Minibinder design against a DUF5752 family protein

The target is a DUF5752 family protein from the Asgard group, and the sequence used here may be a single domain of it. The binding site is mostly helical, running from the target's N-terminal helix across neighbouring loops and strands to a helix bearing several aromatic side chains.

Target sequence: MNITTLKILSKIAKDKRNLKFSFISPKTKEILCTAATLEDLYKCILNLDPEIIKNHVTLDEESPEETRDLAFWVQYILADSDLSMKIYTVAKRFKDDAEKLKLELINLLFTRLLNISEISSIPE

Starting binder, 77 residues with two helices: NNMSPSSERRMRRIIRRTIIRLPEILDGLDDIIDDHLDYLEENEGEDNEELEEITLRLIIIYLGIVDIMEIQMKRLQ

Backbone model:
């Protein structure tokens, strides 16, 4: 195997390491939306039924330290521990109100995206 | 096999710990693979067949670990 092929294979392997998050219908088991970035997640949340969102963020009351997968994915794949904690807090606070949960997540994600955009802006 | 709620919580905790630790292993493999690729590039034209084979095997191990991470993430979802 030559060096060019090994470099290509290494690149492919490193690219596969960045796992995506998928919202799945509990009824049909179909993938409804997939996110690779925070912006993708925001777009997913905007367009999904509140009950679908609730099923991917709501804590099991018997396992409060076992958060549903969204906060975990944000913490360990997106590497955003602060946002992950805020998602956990919103999910806990609005566990019985999927409509408010969706609205609060929209606000949280939009605010975070705006913050990142302002930090990334370079004057001239 | 029907697991009790407490056993399910323990299994999910173990799975989460695995997913947290595997990126650290991948970081180490990234460094090793990159060092191998740098050497191979600097010594193109030499007899490097053994090192090329070892480098390929490391990349395959890397992909296997990524596959485990994907399986475990799906289990948590």
């Amino acid at each position: 195997m030559n060096i060019t092929t090994l470099k290509i294979l290494s690149k492919i392997a490193k690219d596969k390491r960045n796992l995506k998050f998928s919202f799945i219908s509990p009824k049909t088991k179909e993938i409804l939306c997939t996110a690779a970035t925070l912006e993708d997640l925001y777009k997913c949340i905007l367009n999904l039924d509140p009950e679908i969102i609730k099923n991917h963020v709501t804590l099991d009351e018997e396992s409060p330290e076992e958060t549903r997968d969204l906060a975990f994915w944000v913490q360990y794949i997106l590497a955003d521990s602060d946002l992950s904690m805020k998602i956990y807090t919103v999910a806990k606070r609005f566990k019985d109100d999927a409509e408010k949960l969706k609205l609060e997540l929209i606000n949280l994600l939009f605010t975070r995206l705006l913050n990142i955009s302002e930090i990334s802006s370079i004057p001239e | 096999n029907n697991m009790s709620p407490s056993s399910e919580r323990r299994m999910r905790r173990i799975i989460r710990r695995t997913i947290i630790r595997l990126p650290e292993i991948l970081d180490g493999l990234d460094d090793i693979i990159d060092d191998h690729l740098d050497y191979l590039e600097e010594n193109e034209g030499e007899d490097n067949e053994e090192l090329e084979e070892i480098t390929l095997r490391l990349i395959i191990i890397y992909l296997g670990i990524v596959d485990i991470m994907e399986i475990q993430m799906k289990r948590l979802q």

All structures and outcomes here come from computational prediction, not measurement, and real binding may differ.

In the starting design, binder L37, L40, L56 and I59 lie against a nonpolar patch made of target M1, I3, L6 and L9. Binder D27, D30, D34 and E41 pair with the basic target residues R17, K14 and K7, while binder R16, I19, I20, M73 and L76 surround target F72. Each variant is made from the best design so far, called the parent, and compared with it.

After N43H and E52L, the modelled interface is plausibly as stable as before. Binder position 43 is in a loop and has no lasting contact with the target in either form. At position 52, in the second helix, leucine rests on target L6 as glutamate does. Elsewhere, binder R13 gains a salt bridge to target E66 and binder M73 loses touch with target W73. Neither mutation is kept.

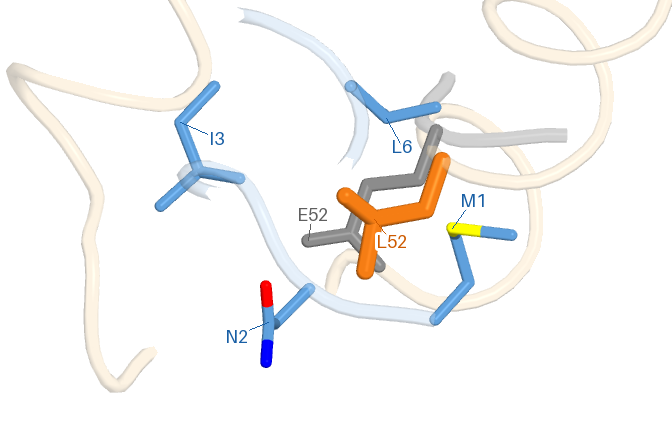
Binder E52L beside target M1, N2, I3 and L6, with the old side chain in gray, the new one in orange and target residues in blue. In every panel, a dashed line is a polar contact in that particular model; some don't hold up in repeat predictions, and the text doesn't count them.

The predicted affinity of the R16K and L76K variant sinks far below the parent's. In the parent, binder R16 forms a salt bridge with target E66, and both mutated residues, one from each helix, touch target F72. The variant cannot be placed reliably on the target, so its contacts are unknown. Lysine lacks arginine's flat guanidinium group and adds a charge where leucine has none, so either mutation could be responsible. Both are dropped.

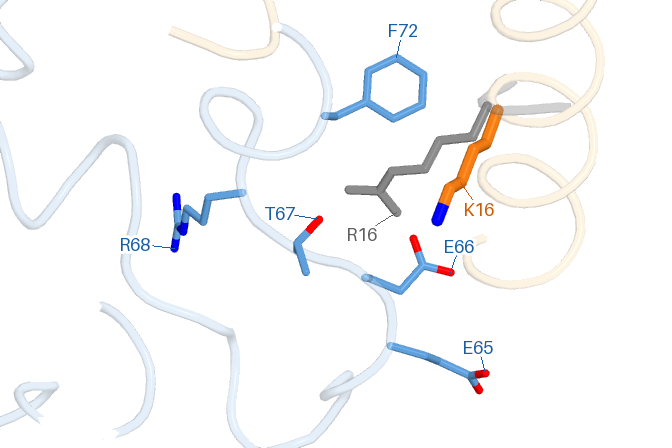
Binder R16K, overlaid on the parent's pose, with target E66, T67, R68 and F72.

I59V is predicted to leave binding essentially unchanged. This second-helix residue sits against target L9 and S10, and valine reaches both despite having one carbon fewer. The extra carbon seems to add little, and the parent stays as it is.

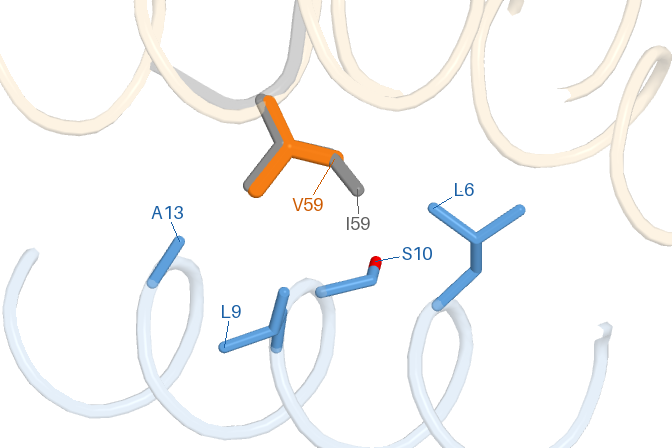
Binder I59V with target L6, L9, S10 and A13.

The E41L variant shows about the same computed binding as the parent. Binder E41, late in the first helix, forms a salt bridge with target K7, whereas leucine only grazes target I3 and K7. This ion pair appears dispensable, as salt bridges open to water often are. The mutation is not carried forward.

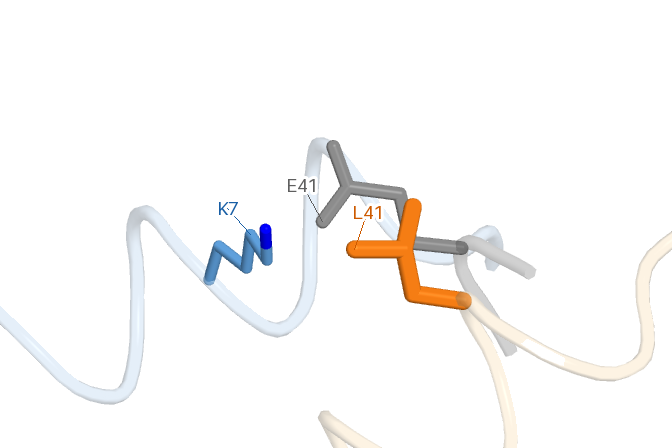
Binder E41L next to target K7.

If the binder is given D30E, it is expected to bind the target much as before. The longer acid, in the first helix, still lies against target K14 and pairs with target R17. Binder Y62 loses its hydrogen bond to target R17, at no evident net cost. The parent keeps D30.

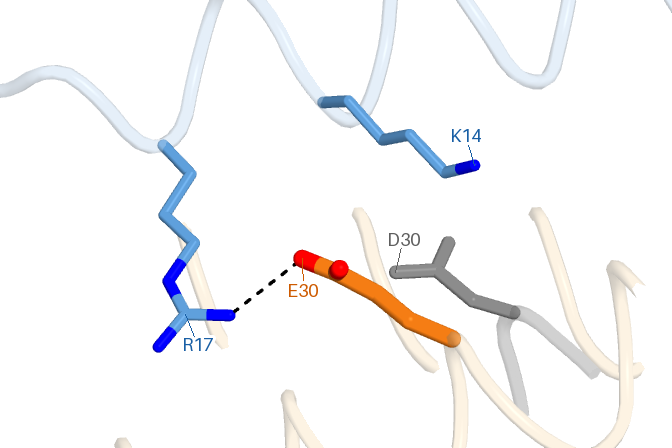
Binder D30E with target K14 and R17.

The interface after L76D is predicted to be far less stable. Binder L76, at the end of the second helix, leans on target F72, and with aspartate there no dependable bound arrangement emerges. A likely reason is that a carboxylate is costly to strip of water and a poor partner for an aromatic face. The mutation is rejected, and it suggests that L76K may have contributed to the earlier loss.

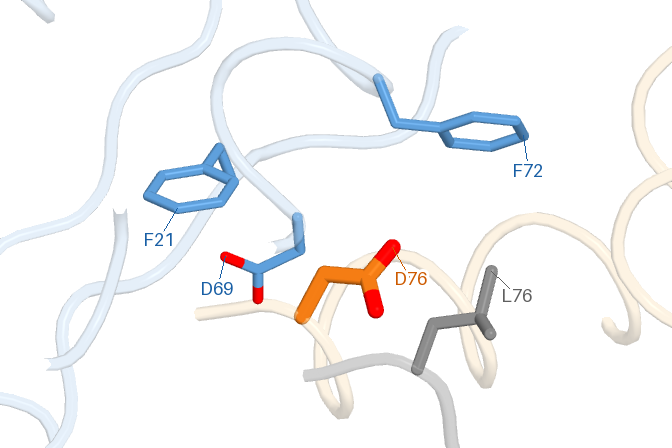
Binder L76D, overlaid on the parent's pose, with target F21, D69 and F72.

The K74F variant's predicted affinity rises above the parent's. Lysine at this second-helix position has no persistent partner on the target, but phenylalanine reaches target I24 and I31, in a strand and a loop. The ring probably helps by covering nonpolar surface that the binder had left unused. Binder M73 also gains contact with target F21, and binder R13 pairs with target E66. This variant becomes the parent.

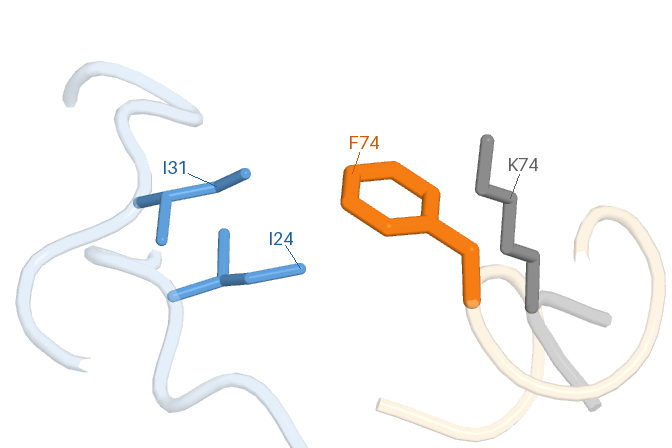
Binder K74F with target I24 and I31.

Together, R12L, D27N and L76P greatly weaken predicted binding. In the parent, binder R12 and D27 in the first helix form salt bridges with target D69 and R17 respectively, and binder L76 touches target F72. The variant's position on the target is too uncertain to assign contacts. It removes two paired charges and puts a proline into a helix, and these effects cannot be separated. None of the three is kept.

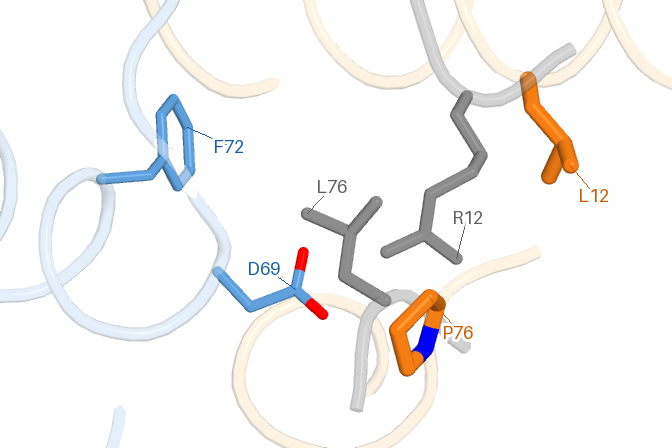
Binder L76P and R12L, overlaid on the parent's pose, with target D69 and F72.

The L56M variant shows essentially unchanged binding in the model. Binder L56, in the second helix, contacts target M1 and L6. The flexible methionine keeps both and extends to target L9, but that extra reach brings no clear benefit, so the parent is retained.

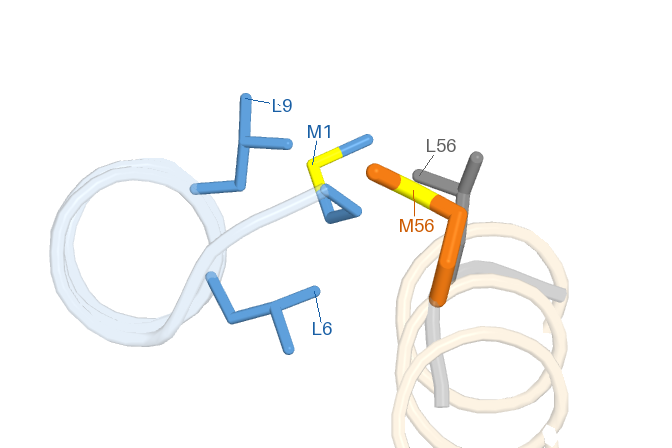
Binder L56M with target M1, L6 and L9.

Given E52Y, the binder is expected to bind much worse. Glutamate touches only target L6, while tyrosine spreads over target M1, N2, I3 and L6. At the other end of the interface, binder R9 and R13 lose their salt bridges to target E62 and E66. The bulky ring may shift the way the binder sits, gaining local contact at the expense of distant pairs. The mutation is discarded.

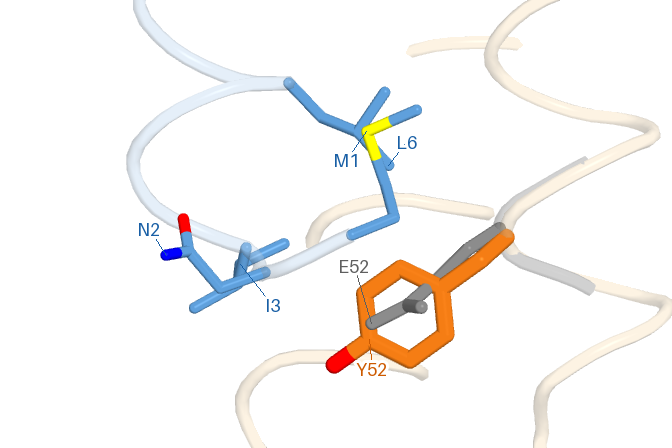
Binder E52Y, with the parent overlaid on the variant's pose, beside target M1, N2, I3 and L6.

After P23K and I59N, the modelled interface is plausibly more stable. Binder position 23, in the first helix, keeps its backbone hydrogen bond to target R17, although lysine brings a like charge close to that arginine. Binder N59 touches target L9 and S10 as isoleucine does, and binder R9 gains contact with target D60. These contacts do not readily explain the gain. Removing a proline may relax the helix, but that change is not tested alone. Both mutations join K74F in the new parent.

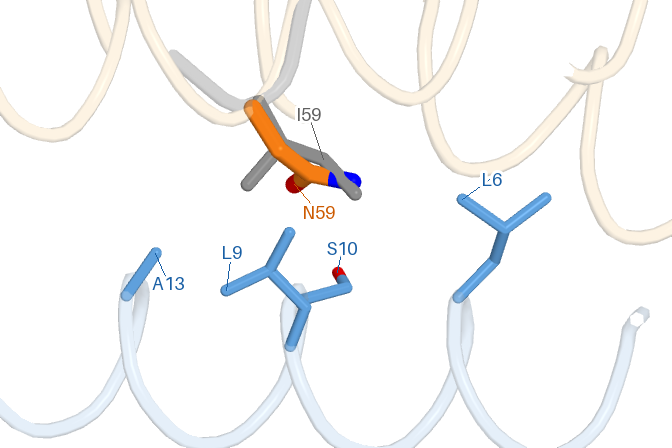
Binder I59N with target L6, L9, S10 and A13.

With K23L, E52I and L56F, predicted affinity climbs above the parent's. Binder L23 only brushes target R17, Y76 and I77, so both the backbone hydrogen bond and the close pairing of positive charges disappear. Binder I52 touches target M1 as well as L6, and binder F56 adds target L9 to M1 and L6. Less repulsion and fuller nonpolar packing are both possible causes.

Elsewhere, binder R16 trades its salt bridge with target E66 for packing and a hydrogen bond to that residue's backbone. Binder L37 loses contact with target I3, and binder Y62 loses its hydrogen bond to target R17. All three mutations are carried forward.

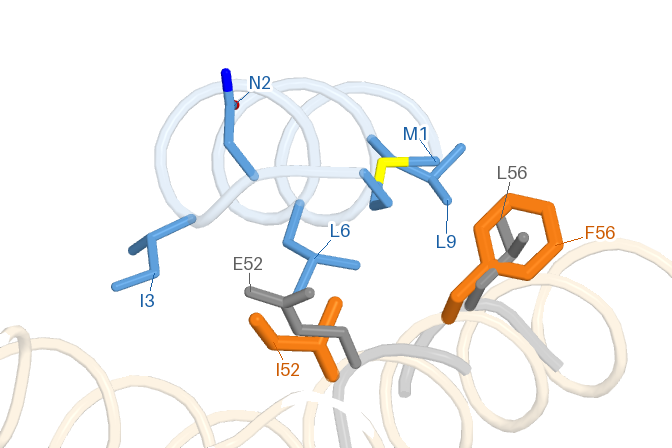
Binder L56F and E52I with target M1, N2, I3, L6 and L9.

I52K and N59I together leave predicted binding about where it is. Binder K52 keeps target L6 but gives up target M1, the restored I59 meets the same target L9 and S10, and binder R16 no longer rests against target E66. Unless the two mutations offset each other, asparagine at position 59 offers no particular advantage. The parent is unchanged.

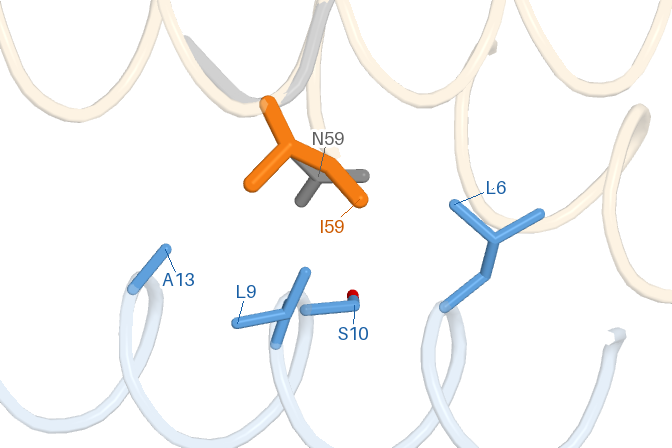
Binder N59I with target L6, L9, S10 and A13.

The L40E variant shows sharply reduced binding in the prediction. Binder L40, near the end of the first helix, lies against target I3, and the glutamate version yields no trustworthy model of the complex. A charge probably suits this nonpolar contact poorly, and it might also disturb packing between the binder's own helices. L40 stays.

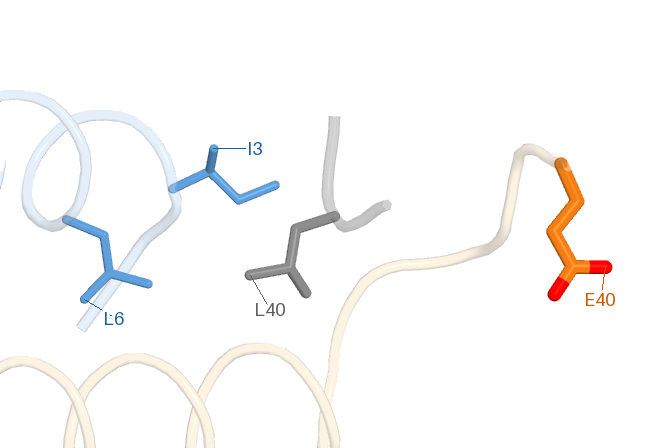
Binder L40E, overlaid on the parent's pose, with target I3 and L6.

If the binder is given R16P, E41D and F56M, it is expected to bind far worse. In the parent, binder R16 touches target E66, T67 and F72, hydrogen bonds to the E66 backbone and pairs with target D69. Proline retains only the F72 contact and may distort the first helix. Binder D41 preserves the salt bridge to target K7, binder M56 touches only target M1, losing L6 and L9, and binder E44 parts from target I3. R16P is the likeliest cause, since positions 41 and 56 tolerate earlier changes, but it is not isolated here. The set is dropped.

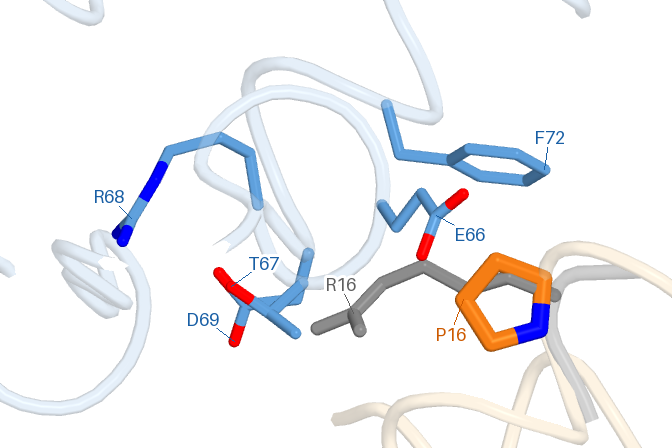
Binder R16P with target E66, T67, R68, D69 and F72.

The modelled interface after I52E is plausibly as stable as before. The original glutamate keeps target L6 and loses target M1. Binder L37 regains target I3, while binder R16 loses its packing and hydrogen bond with target E66. This reversal suggests that the earlier three-mutation gain owes more to K23L, L56F or both than to E52I. The parent keeps I52.

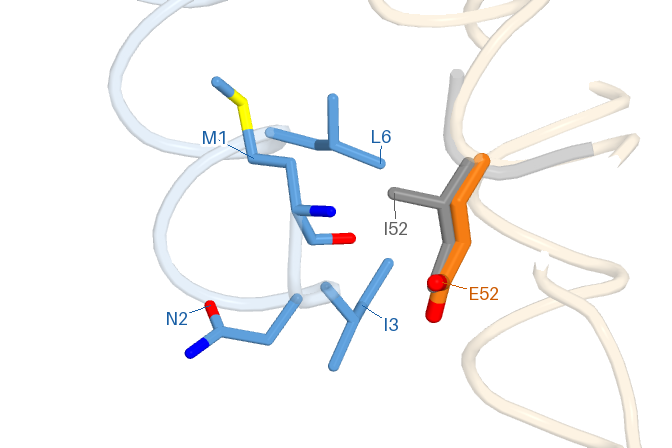
Binder I52E with target M1, N2, I3 and L6.

The best design overall carries P23L, E52I, L56F, I59N and K74F relative to the start. It is predicted to bind far better than the starting binder, and its interface is modelled with confidence.

Final sequence: NNMSPSSERRMRRIIRRTIIRLLEILDGLDDIIDDHLDYLEENEGEDNEELIEITFRLNIIYLGIVDIMEIQMFRLQ

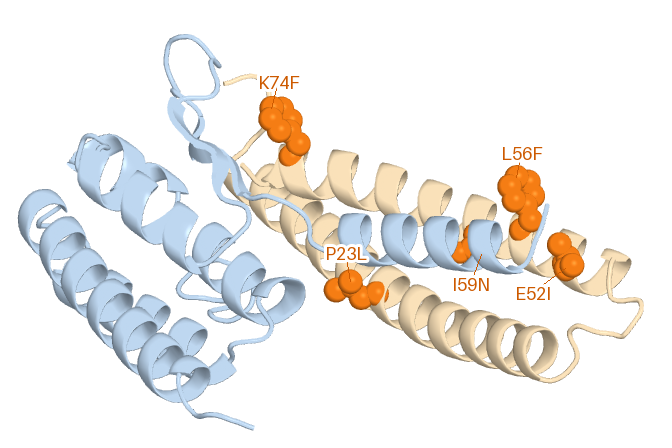
The whole final complex, with the target in pale blue, the binder in pale orange and the side chains that differ from the start as orange spheres.

The predictions favor a binder with nonpolar side chains at both ends of the site. At one end, binder I19, I20, M73 and L76 gather around target F72, and binder F74 extends the contact to target I24 and I31. K74F is the only mutation seen to help on its own. At the other end, the preferred design has leucine at binder position 40 against target I3, and a large nonpolar residue at 56 against target M1, L6 and L9. It also matches the target's charges, with binder R9, R12, R13 and R16 facing target D60, E66 and D69, and binder D27, D30 and D34 facing target R17 and K14, although most of these pairs are not tested individually.

Binder positions 41 and 59 appear permissive, position 30 accepts either acid, and position 52 accepts aliphatic or charged residues but fares badly with tyrosine. The predictions argue most clearly against placing an acid at binder position 40 or 76. Less directly, they favor keeping arginine at 16 and keeping proline out of the binder's helices.